Student: We have a nanobody and its target, a cyclophilin-like domain-containing protein from Vibrionaceae.

Target: MQIQFVFDDRTISATLNDTPSARDFVGQLPLILDLEDYAHIEKIAYLPNKLTQEGAPAGTSAKIGDISYYAPWGNLVVFYKEFGYAGGLIKLGEIESGIERFNSHRSMKVTIERVP

Starting nanobody: QVQLVESGGGLVQAGGSLRLSCAASGSTGSLYGVGWYRQAPGKQRELVAVITIYGFTIYADSVEGRSTISSDNAKNTVYLQLSSLKPEDTAVYYCNADDLSDRDTGRLKRYWGQGTQVTVSS

Structure prediction before any mutation:
Amino acid sequence: MQIQFVFDDRTISATLNDTPSARDFVGQLPLILDLEDYAHIEKIAYLPNKLTQEGAPAGTSAKIGDISYYAPWGNLVVFYKEFGYAGGLIKLGEIESGIERFNSHRSMKVTIERVP
Amino acid sequence: QVQLVESGGGLVQAGGSLRLSCAASGSTGSLYGVGWYRQAPGKQRELVAVITIYGFTIYADSVEGRSTISSDNAKNTVYLQLSSLKPEDTAVYYCNADDLSDRDTGRLKRYWGQGTQVTVSS
């Protein structure tokens, strides 16, 4: 399942898992979000609706390029640095290429949509 | 609302130490990403240290090994201990916290203190 992050200057493609949580996320698209920097490791934004946790593990570790959902706060996460296991973290998919576009300490406006 | 107040800055000799404090007041139960940033004259504000909601701490490379961030939940206070200070550490140090509990707006609320000056003389 293919989605894209549309920025002012470029478009970044991503592949989503075939999981209940990822399908819930796709069901909310298109979205216009302000991605805020968190701790210089990730970009975050609230989703308008929480995602199902059906079949999701209790948590996961983060890898560069992962697109995840942090269930306790209901936010989308895009990691541009990695870290260990976090409870409540649910992987939705991953950025295919261009993760460096997210490696900025500034907030960034993005449109997230299905690939046509 | 949340207010953050920094203290503990001052003038210190190179090689010395300081402990900065950030006292939080107001609706503090939903804060996360509590940490410290600094800004030197003519430079952009940069991260120094953050206690993440995931339970681990992030330090900037420039202060790793010379700083420790900690908290005292009973006092709603976060501390930054700086040691082996260098003239390059001269900056205004700001406390920062993020609040994601306000889902009605859909926006990250960021709180900043007024800053405390740290000046390191050679």

Where do they meet?

Tutor: On a largely aromatic target surface that includes Y38, Y46, Y70, W73 and F83, with acidic E36 and E42. All three binder CDRs touch it, and numbering is sequential along each chain. The structures and binding effects here are all computed, not measured.

Student: What does L100Y do in CDR3?

Tutor: Predicted affinity rises sharply. Leucine already lies against target I44, Y46 and W73, with a main-chain hydrogen bond to Y46. Tyrosine keeps all that, reaches N75, and hydrogen-bonds to the backbone of A45 and Y46. A ring with a polar tip seems to suit this spot. This design becomes the parent.

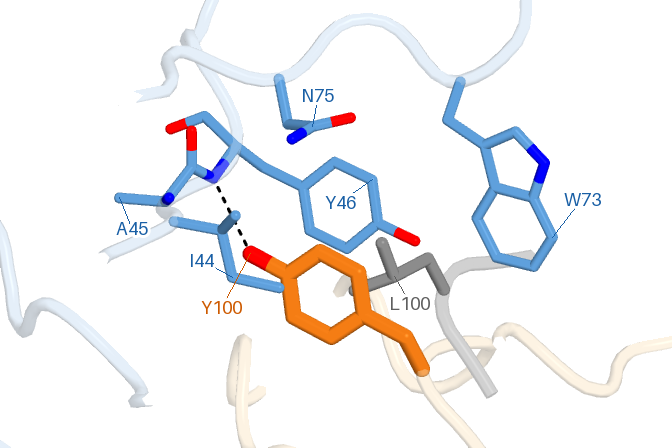
L100Y beside target I44, A45, Y46, W73 and N75, with the old side chain gray, the new one orange and target residues blue. The close-ups each come from a single predicted structure, whose polar contacts are dashed; the text counts only contacts that most of the models share.

Student: What about S30G, Y32L, Y54M and R103S together?

Tutor: They are predicted to impair binding severely, and no reliable pose emerges. In the parent, binder Y32, Y54 and R103 hydrogen-bond to target N75, E42 and the W73 backbone, respectively. Losing those side chains may be responsible, but their effects cannot be separated.

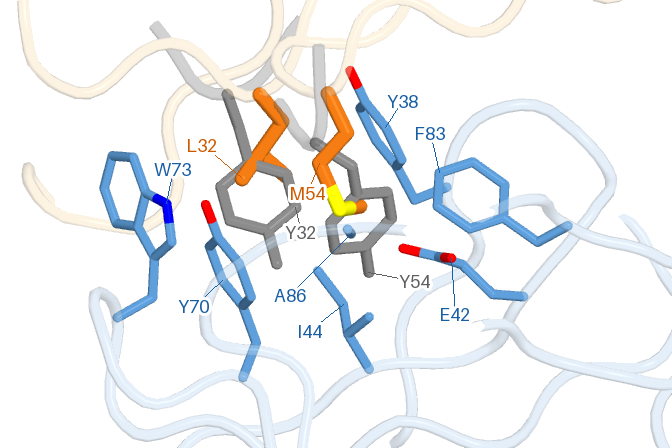
Y54M and Y32L near target Y38, E42, Y70 and W73.

Student: And Y32Q, I53V, Y100R and L108I?

Tutor: That design is far inferior by the score. Binder Q32 keeps only target W73, losing Y38, I44 and N75, while R100 stops packing against I44, Y46 and N75. V53 loses W73, and I108 moves from E36 to I44 and Y46. Replacing the broad tyrosine rings is the likeliest cost.

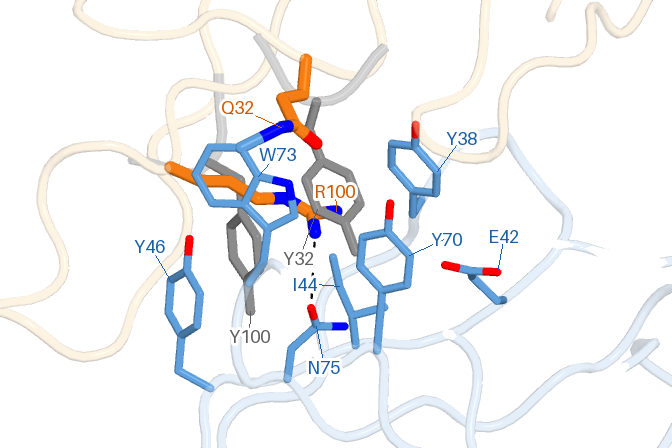
Y100R and Y32Q near target Y38, I44, Y46 and W73.

Student: Suppose we make I53V and I58V in CDR2?

Tutor: The pair is computed to be favorable and joins the parent. Binder V53 still rests on target Y38, Y70 and W73, keeping its backbone bond to Y38 but not to Y70. V58 still touches I41. Smaller hydrophobic side chains seem sufficient, though the contacts don't explain the gain.

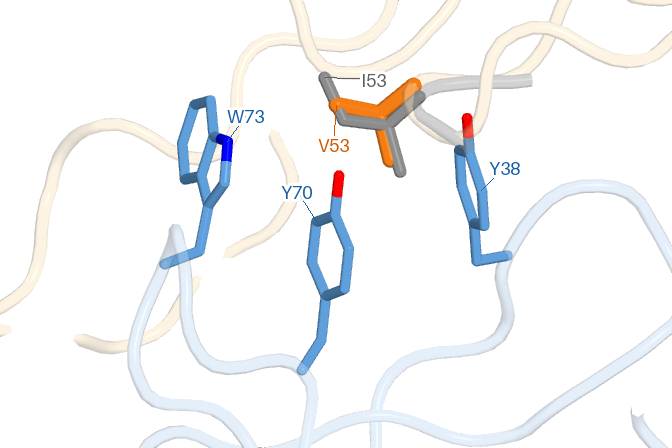
I53V beside target Y38, Y70 and W73.

Student: How do F56A and L108M fare?

Tutor: Predicted affinity falls. Both keep their target partners, F83 for position 56 and E36 and Y38 for 108. Elsewhere, binder framework residue L47 loses target A39 and H40, and binder V53 stops packing on target Y38. Neither mutation can be blamed individually.

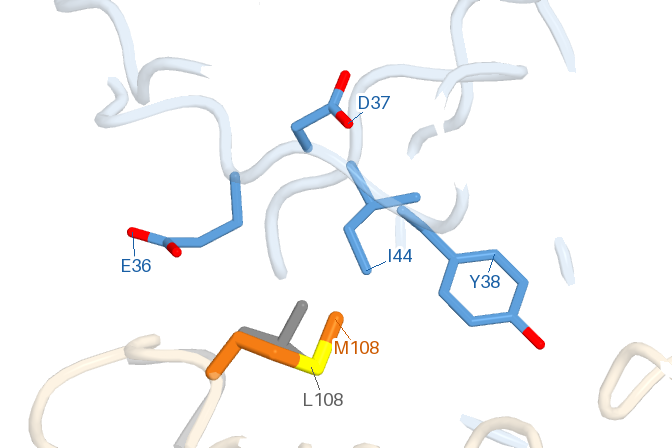
L108M near target E36, D37, Y38 and I44.

Student: What happens with R110W in CDR3?

Tutor: It is predicted to be highly damaging. Arginine hydrogen-bonds to the target's D37 backbone, whereas tryptophan bonds to E36 and leans on Y38. The pose shifts, and binder Y32 loses target Y38 and I44. This acidic edge probably suits a flexible, positive side chain better than a bulky ring.

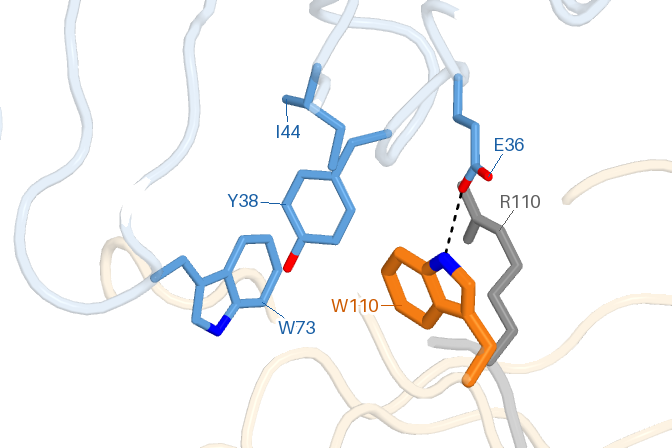
R110W near target E36 and Y38, with the old binder laid onto the new pose.

Student: What about G33Y with F56L?

Tutor: Together they are computed to be strongly unfavorable. Binder Y33 adds packing on target Y38 and A39, and L56 keeps F83 and adds G84. But binder Y32 loses target I44 and N75. A ring in place of glycine may disturb its neighbor.

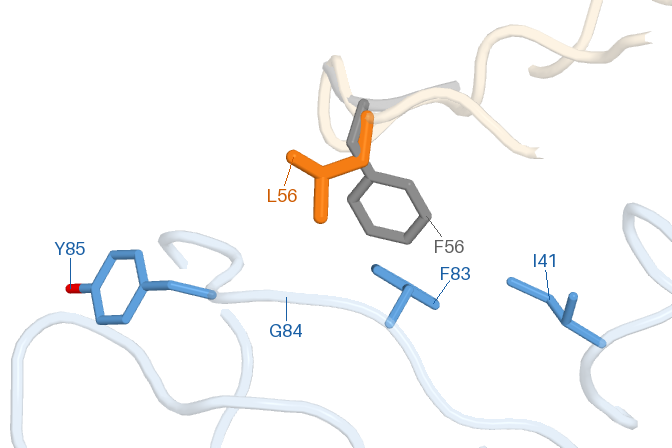
F56L near target I41, F83, G84 and Y85.

Student: And a larger ring, Y100W?

Tutor: It is inferior by the score. Tryptophan covers the same target residues plus A45, but lacks tyrosine's side-chain hydrogen bond to the Y46 backbone. Binder L47 and R110 lose contacts too. This suggests the hydroxyl and the fit matter more than ring area.

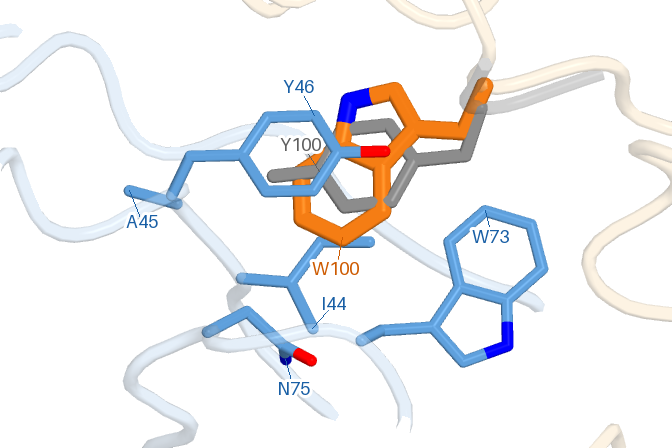
Y100W beside target I44, A45, Y46, W73 and N75.

Student: What does S30V do in CDR1?

Tutor: It is predicted to be tolerated, with essentially no change, so the parent stays. Serine only grazes target W73. Valine settles against it, but that contact apparently adds little.

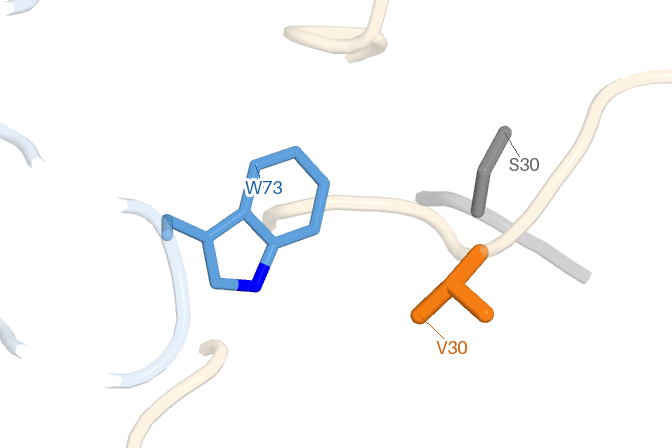
S30V beside target W73.

Student: How about Y32L and L108R?

Tutor: They are predicted to impair binding. Binder R108 forms a salt bridge with target E36, but L32 holds none of tyrosine's contacts with Y38, I44, W73 and N75. Binder Y100 and R110 each lose a hydrogen bond as well. The new charge pair seemingly cannot compensate.

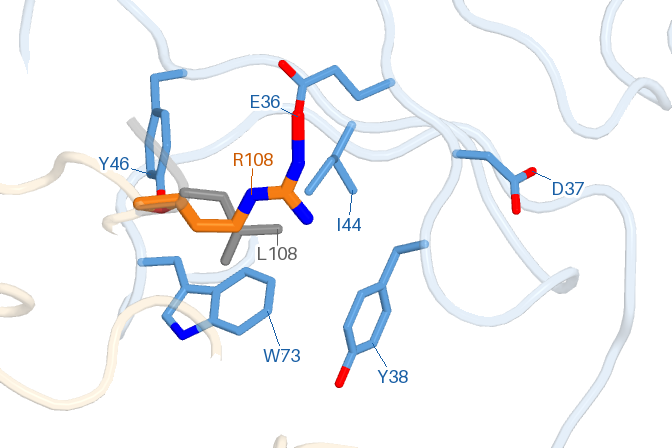
L108R near target E36, Y38 and I44, with the old binder laid onto the new pose.

Student: What of Y54F, D102S, R103K and R110K?

Tutor: Predicted affinity falls steeply. Without a hydroxyl, binder F54 loses the bond to target E42 and lies toward F79 and L89. The lysines miss the arginines' bonds to the target's W73 and D37 backbones, while position 102 still only brushes Y46. These conservative swaps shed hydrogen bonds, which plausibly explains their joint cost.

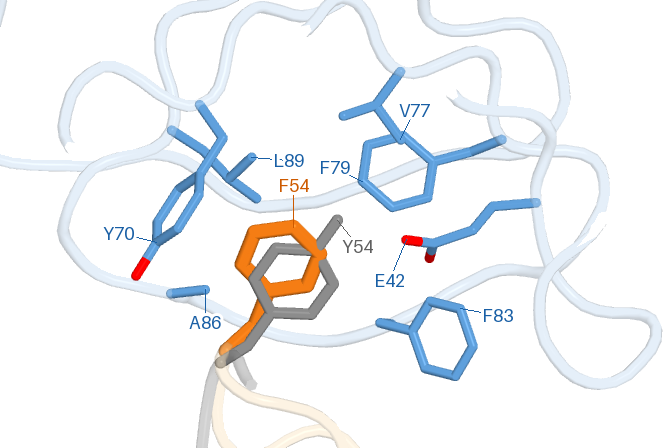
Y54F among target E42, Y70, F79, A86 and L89.

Student: And R107K with L108V?

Tutor: The combination is computed to be unfavorable. Binder K107 makes a salt bridge to target E36, which arginine hardly reaches, but the shorter V108 keeps E36 and loses Y38. Again, a new salt bridge there comes without an overall gain.

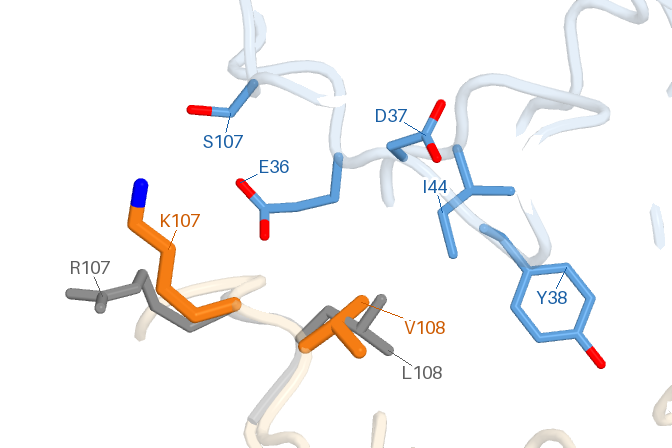
L108V and R107K near target E36, D37 and Y38.

Student: What happens with T28I, F56A, T57P and D104Y?

Tutor: They are predicted to be advantageous, and all four enter the parent. Binder A56 retains target F83, P57 just grazes it, and positions 28 and 104 make no lasting contact before or after. The contacts leave the gain unexplained, though position 56 evidently can do without its ring in this setting.

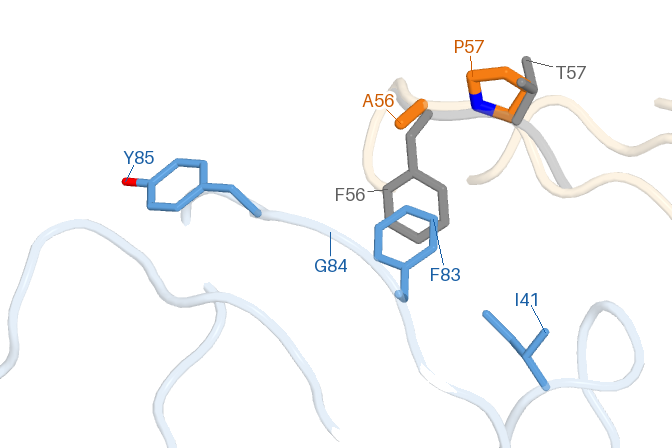
F56A and T57P near target I41, F83, G84 and Y85.

Student: How do V53A, Y100R, R107Y and L108M fare?

Tutor: The design is far inferior by the score, with no dependable pose to inspect. In the parent, binder V53 sits on target Y38, Y70 and W73, and Y100 spans I44, Y46, W73 and N75. Disturbing both patches may be too much, though no single mutation is isolated.

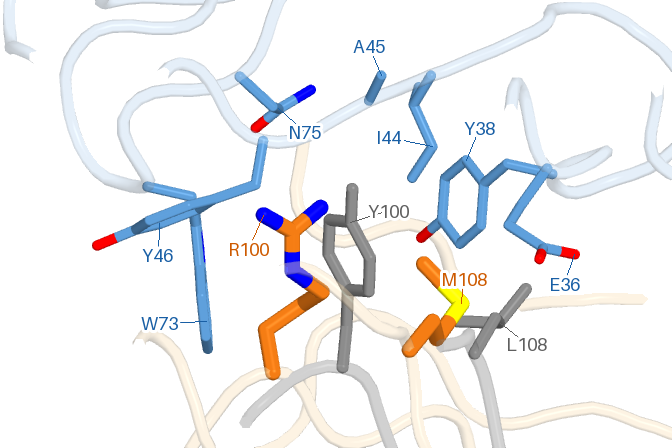
Y100R and L108M near target E36, I44, Y46 and W73.

Student: What if we make Y100I and L108Y?

Tutor: That is predicted to impair binding greatly. Binder I100 keeps target Y46 and W73 but loses I44, N75 and the side-chain hydrogen bond. Y108 extends beyond target E36 to I44 and Y46, even bonding to the Y46 backbone, yet a tyrosine there is apparently no substitute.

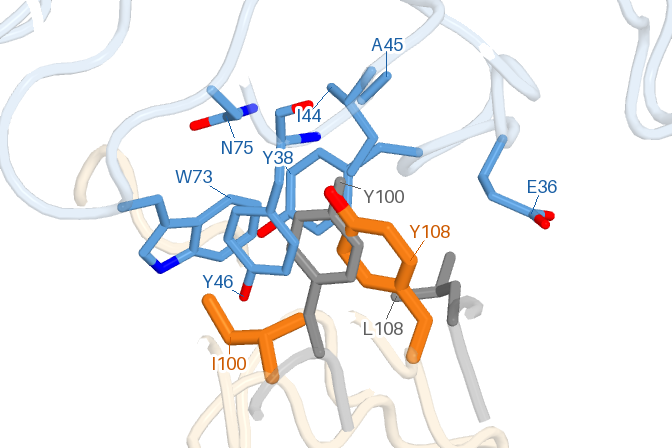
Y100I and L108Y near target E36, I44, Y46, W73 and N75.

Student: And I51A with T52M in CDR2?

Tutor: Predicted affinity drops a long way. Binder M52 reaches past target Y38 to I41 and F83, but binder V53, Y54 and A56 lose packing on target Y38, E42 and F83, respectively. Methionine may crowd the loop, or A51, which gives up a faint contact with target Y38, may support it poorly.

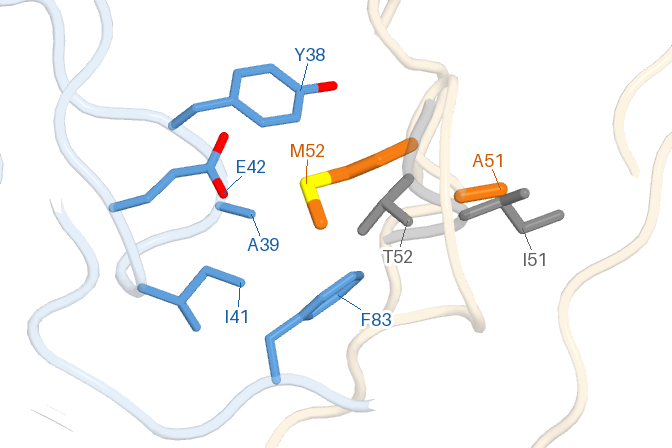
T52M and I51A near target Y38, I41 and F83.

Student: Which design is best overall?

Tutor: The one carrying T28I, I53V, F56A, T57P, I58V, L100Y and D104Y. It is far superior to the start by the score, and its interface is confidently predicted.

Final nanobody: QVQLVESGGGLVQAGGSLRLSCAASGSIGSLYGVGWYRQAPGKQRELVAVITVYGAPVYADSVEGRSTISSDNAKNTVYLQLSSLKPEDTAVYYCNADDYSDRYTGRLKRYWGQGTQVTVSS

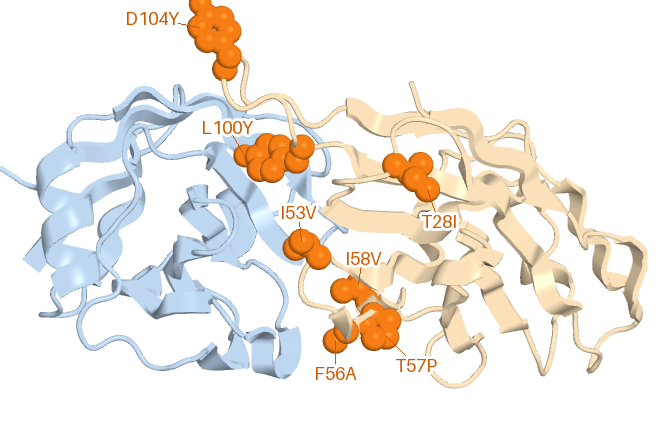
The final complex, with the target pale blue, the binder pale orange and side chains that differ from the start as orange spheres.

Student: So what does this target want from a binder?

Tutor: The predictions favor tyrosines that both pack and hydrogen-bond. Binder Y100, against target I44, Y46, W73 and N75, is best supported, outperforming leucine and tryptophan. Binder Y32 near target Y38 and Y54 at target E42 look important too, though they change only alongside other mutations.

Compact side chains suffice at binder 52, 53, 56 and 58, against target Y38, Y70, F83 and I41. Arginine is favored at binder 110, and possibly 103, for bonding to the target's backbone, and no design replacing binder L108 beats its parent. The predictions argue against tryptophan at 110, probably against bulk at 33 and 52, and against gaining new contacts at the expense of the tyrosines' existing ones.